Nanobody swaps against the HPr phosphocarrier protein

Our target is an HPr family phosphocarrier protein from Marinococcus. The site is mostly beta strand, with greasy and aromatic side chains bordered by acidic ones.

The target sequence: MKQHSVRINLEEGLQARNTTALVRHALGYDCDIMVGKEDRWVDGKSLMGMMNLHGRKHEWLTLVTDGKEEATAMDALTAFLTTASSPKTGYSGSS

The starting nanobody: QVQLQESGGGLVQAGGSLRLSCAASGTISKGSIMGWYRQAPGKEREFVATITVFGRTRYADSVKGRFTISRDNAKNTVYLQMNSLKPEDTAVYYCAVFQLPFGEGPENEQYWGQGTQVTVSS

All structures and binding effects here come from computation, and none is measured at the bench. Numbering runs sequentially along each chain, with no antibody scheme.

At the outset, the binder's I33, T52, F54 and L100 surround target M34, while its R56 and R58 pair with target aspartates. We compare each mutant with the parent, meaning the best design so far.

We begin with T52V and R56Y in CDR2, and predicted affinity falls sharply. In the parent, T52 rests against target D32 and M34, and R56 forms a salt bridge with target D43. The swaps remove a hydroxyl and a positive charge near acidic residues, but the mutant cannot be placed reliably, so the cause stays open.

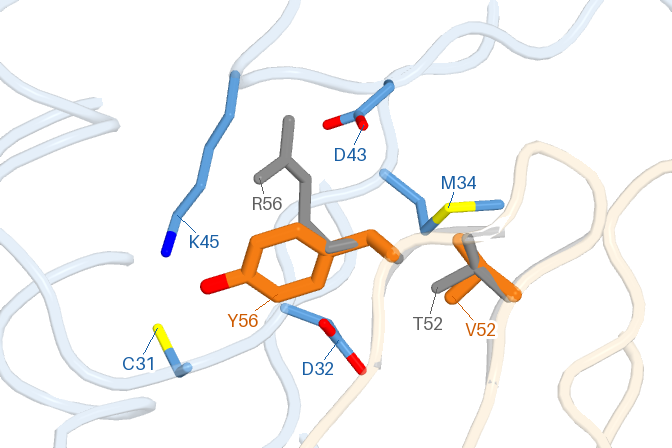
R56Y and T52V, overlaid on the parent's pose near target D32, M34 and D43, with old side chains gray, new ones orange and target residues blue. In every panel, a dashed line is a polar contact in that particular model; only those that persist from model to model count as bonds in the text.

Next come R56S in CDR2 and L100F and P101L in CDR3. Binding-wise, this mutant is predicted to be improved. S56 gives up the salt bridge, but F100 keeps leucine's contacts with target M34, W41 and V64 and also reaches M1. L101 leaves target W41 and makes a backbone hydrogen bond to Q3, while the binder's F102 moves from target M1 and Q3 to G36 and K37. Fuller hydrophobic packing may explain the gain, though no swap is isolated. This becomes the parent.

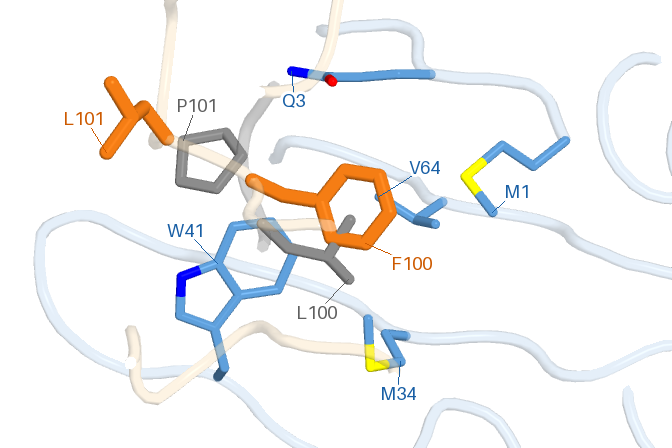
L100F and P101L beside target M1, Q3, M34, W41 and V64.

Introduced into that parent, I33K in CDR1 with E104V and G105T in CDR3 produces a predicted loss in binding. Yet the contacts look attractive: K33 stays against target M34 and gains salt bridges to D32 and D66, and T105 hydrogen-bonds to target S5. The binder's R58 does lose its hydrogen bond to the target D66 backbone. Perhaps stripping water from a lysine here costs more than its bridges repay.

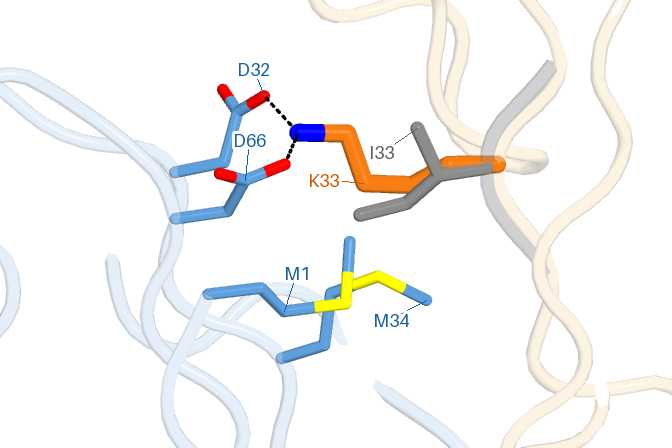
I33K among target M1, D32, M34 and D66.

With F100L and F102T, predicted affinity drops. L100 no longer reaches target M1. F102 lay along target G36, K37, E38, W60 and L61, whereas the small threonine keeps only G36 of these and turns to W41 and T62. Losing two broad rings probably leaves this surface less well covered.

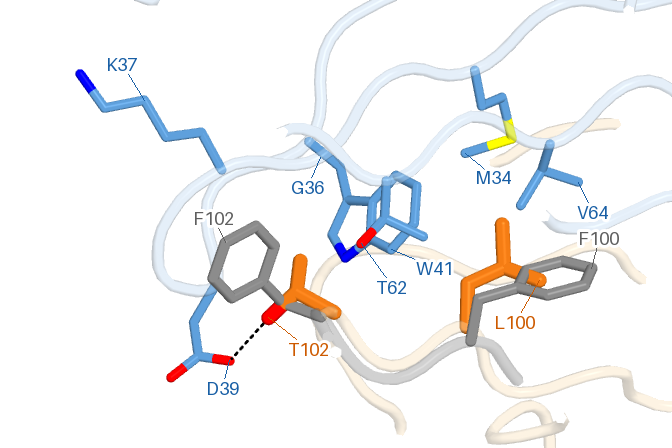
F102T and F100L near target M34, G36, K37, W41 and V64.

Now take T50K in CDR2 and L101Y in CDR3. For binding, the prediction is an improvement. T50 hardly reached the target, but the longer, positive K50 forms a salt bridge with target D66. The binder's R58 leaves D66 and pairs with target D30, so the acidic edge is plausibly better matched. Y101 loses the backbone bond to target Q3 and only grazes Q3, W41 and T62. Both swaps go forward together in the new parent.

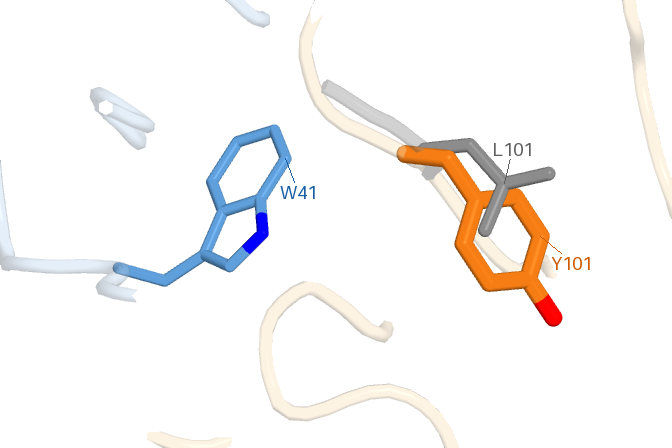
L101Y next to target W41.

Placed in this parent, F98L and F102S in CDR3 bring a computed loss in binding. L98 still meets target M1, as phenylalanine did. S102 hydrogen-bonds to the target E38 backbone but lets go of K37, W60 and L61, and neighboring binder G103 loses its backbone bond to target T62. A small polar group seems a poor substitute for the ring.

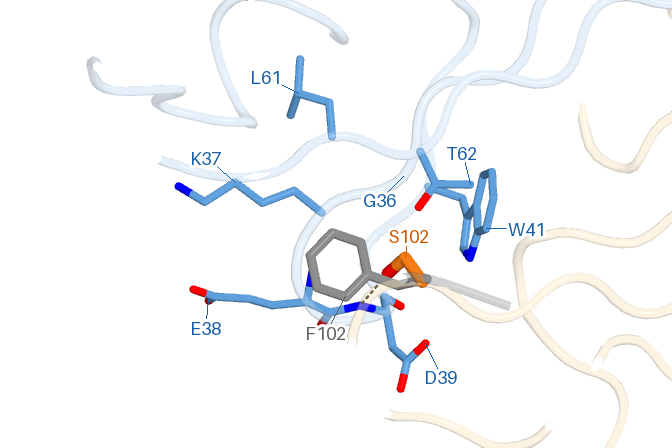
F102S near target G36, K37, E38, W41 and L61.

For S29Y and S32N in CDR1 with F54W in CDR2, predicted affinity falls a long way. Both serines were marginal at the interface, and their replacements add nothing. F54 lay against target M34, W41, V42 and D43; tryptophan gains a hydrogen bond to D43 but loses W41. That aromatic contact may matter, although the contacts only partly explain so large a drop.

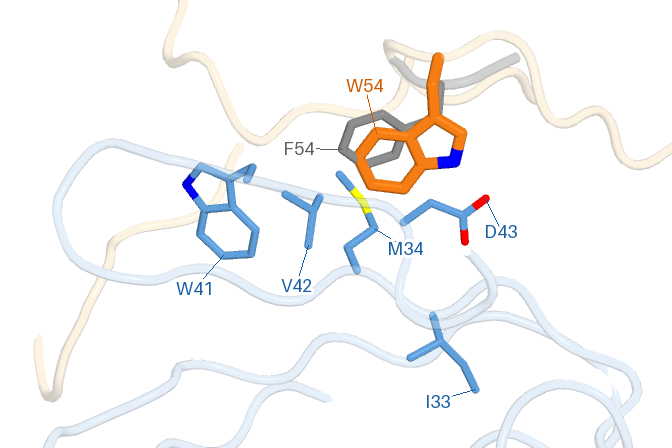
F54W beside target M34, W41, V42 and D43.

In binding terms, the mutant with I33V, Y101T and E104D is predicted to be badly impaired. The shorter V33 keeps target M34 but trades D66 for M1. D104 loses glutamate's backbone bond to target Q3, while T101 picks one up. These modest shifts do not readily account for the outcome.

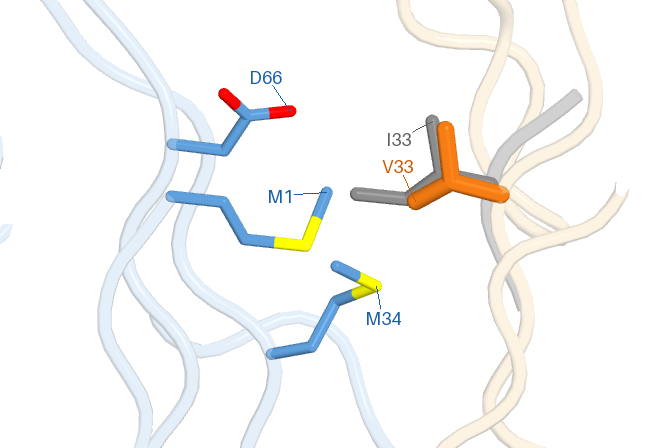
I33V with target M1, M34 and D66.

Added to the parent, S29A and S56R produce no net change in predicted binding. A29 gives up a faint contact with target W41, and R56 restores the original salt bridge to target D43 and the contact with K45. That bridge appears to be worth little, perhaps because water competes for it. We keep the parent.

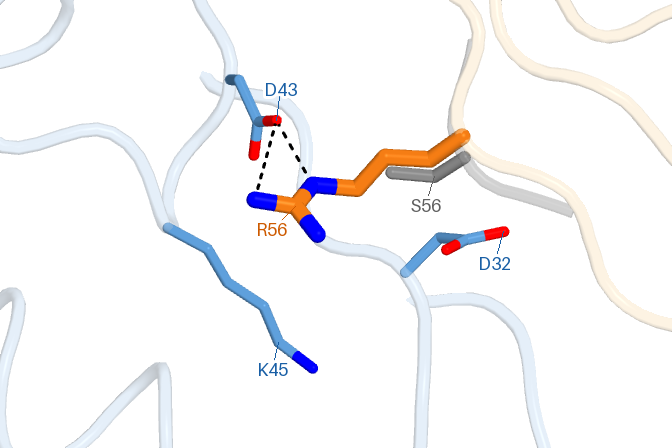
S56R near target D32, D43 and K45.

The combination of R58N, F100E and F102S gives a steep fall in predicted affinity. No dependable binding pose emerges, so we can only reason from the parent. Asparagine cannot make R58's salt bridge to target D30, serine removes the ring at 102, and glutamate would bring a charge to the hydrophobic patch of target M34, W41 and V64.

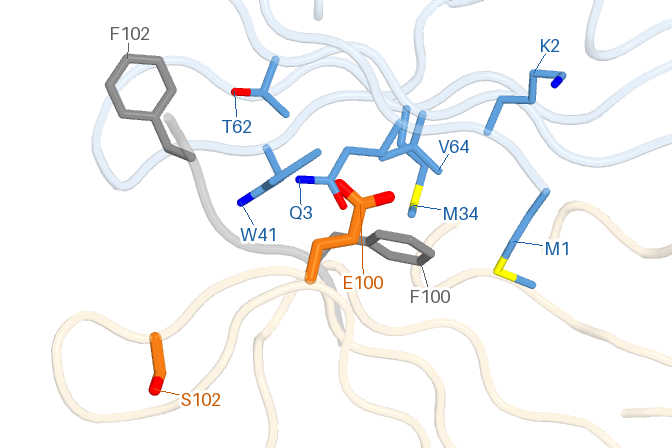
F100E and F102S, overlaid on the parent's pose near target M1, M34, W41 and V64.

As for binding, the R58Y, F98Y and N108L mutant is expected to be severely impaired. Its position on the target is also uncertain. In the parent, binder F98 touches target M1 and binder N108 only brushes target Q3. Removing the charge that pairs with target D30 is one plausible cause.

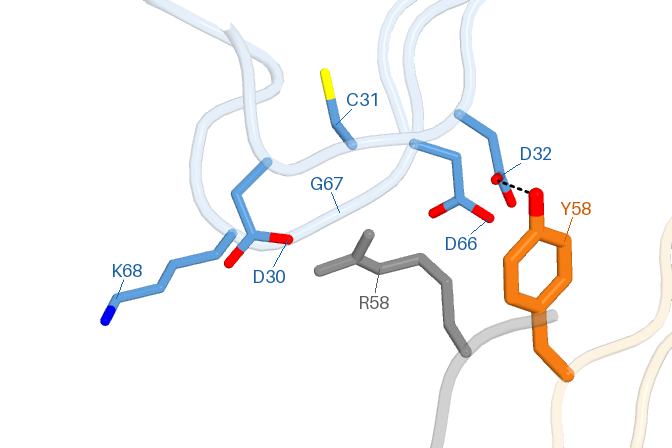
R58Y near target D30, D32, D66 and G67.

Put into the parent, R58Y with Y101N and G103R produces a large predicted loss. Here we can see that Y58 abandons target D30, D32 and G67 and merely skims K68. N101 gains a backbone bond to target Q3, and R103 keeps the one to target T62 while reaching W60. Since those contacts hold up, suspicion falls on losing the arginine at 58.

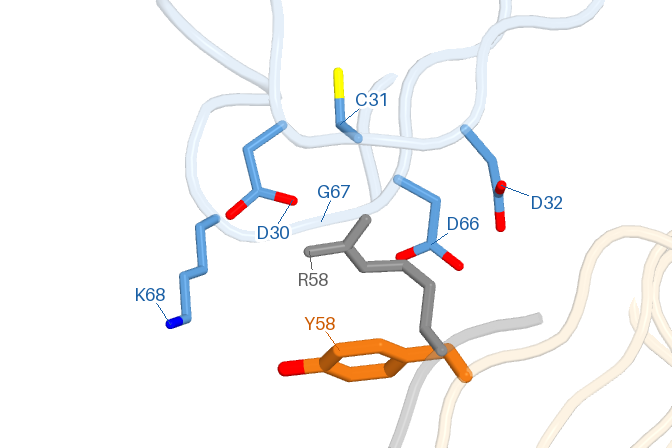
R58Y with target D30, D32, G67 and K68.

With G31Y in CDR1, T52I and F100W, predicted affinity drops steeply. The mutant finds no convincing pose. All three swaps add bulk around target M34, which binder G31 only grazed and binder T52 and F100 already contacted. Crowding is a reasonable guess, but we cannot assign it to one position.

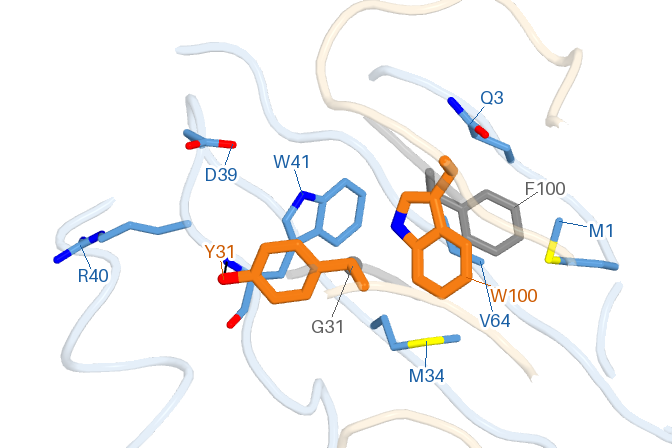
F100W and G31Y near target M1, M34, W41 and V64.

Binding-wise, the G31L, T52P and F54P mutant is modelled as heavily impaired. The binder shifts on the target, and its L31, P52 and V53 now engage target W41. But P54 keeps almost none of phenylalanine's contacts, binder I33 leaves target M34 and D66, and binder R58 loses target D30. Two prolines may well distort CDR2.

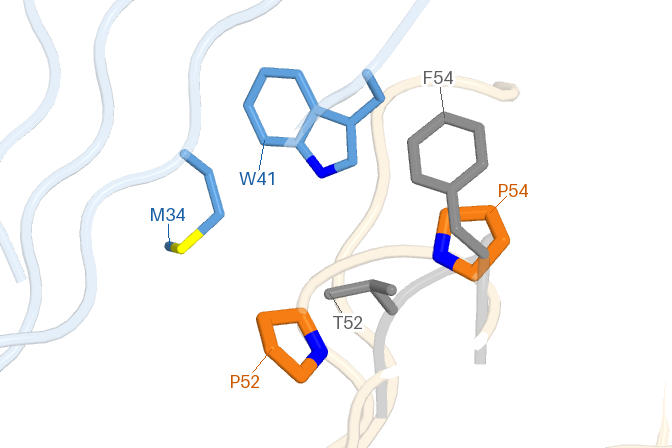
F54P and T52P near target M34 and W41, with the parent overlaid on the new pose.

Introduced into the parent, F100P and E104G cause a large loss in computed binding. Proline keeps target W41 and V64 but loses M1, Q3 and M34. The backbone bonds from binder 104 to target Q3 and from binder G103 to target T62 also vanish. Stiffening one position and loosening another probably unsettles CDR3.

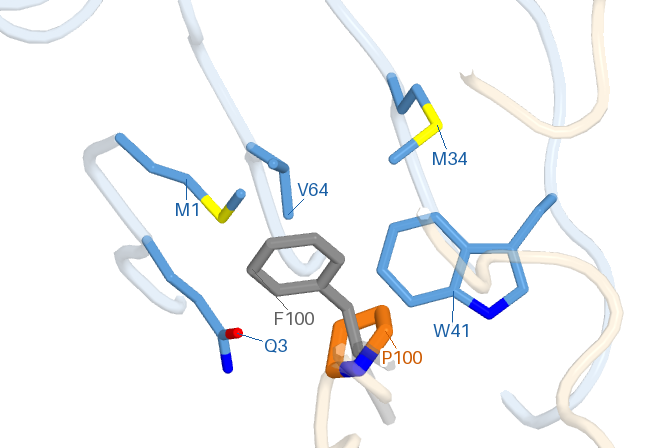
F100P beside target M1, Q3, M34, W41 and V64.

For R58N, F100L and F102S, predicted affinity is far lower. N58 makes no lasting target contact, L100 loses target M1 and Q3, and S102 loses target K37, E38, W60 and L61 despite a hydrogen bond to the D39 backbone. Unlike the otherwise identical F100E mutant, this one retains a pose, suggesting that the patch tolerates leucine better than a charge.

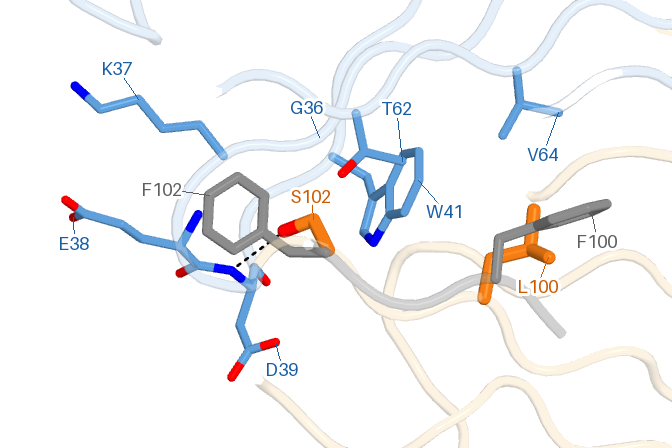
F102S and F100L near target G36, K37, E38, W41 and V64.

The best design overall therefore carries T50K, R56S, L100F and P101Y. It is predicted to bind far better than the start, with a confidently modelled interface.

Its sequence: QVQLQESGGGLVQAGGSLRLSCAASGTISKGSIMGWYRQAPGKEREFVAKITVFGSTRYADSVKGRFTISRDNAKNTVYLQMNSLKPEDTAVYYCAVFQFYFGEGPENEQYWGQGTQVTVSS

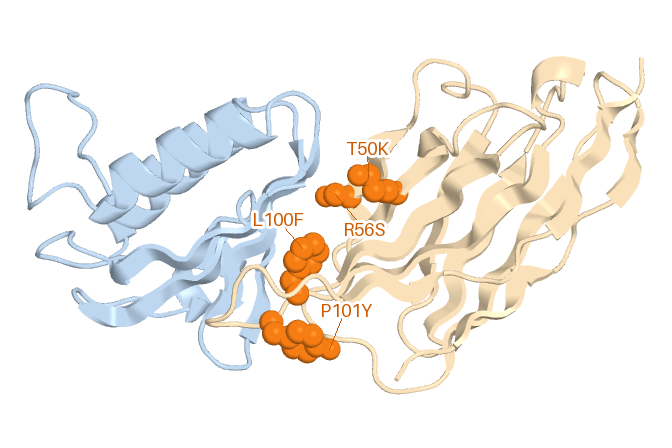
The final complex, with the target pale blue, the binder pale orange and side chains that differ from the start as orange spheres.

So what does this target want? Because the swaps come in groups, we are reading patterns. The predictions favor phenylalanines at binder 54 and 100 over the patch around target M34 and W41, with I33 and a small T52 alongside, and another phenylalanine at 102 reaching target G36, K37, E38, W60 and L61. They favor positive side chains at the acidic edge, with binder K50 on target D66 and binder R58 on target D30. They also favor a CDR3 whose backbone at 103 and 104 bonds to target T62 and Q3. Binder position 56 appears to accept serine or arginine.

The predictions argue against shrinking those rings or enlarging 54 and 100 to tryptophan, against charges at 33 or 100, against prolines at 52, 54 or 100, and against replacing R58 with a neutral residue. An extra salt bridge or hydrogen bond does not by itself mean better predicted binding, especially when it comes at the expense of hydrophobic packing.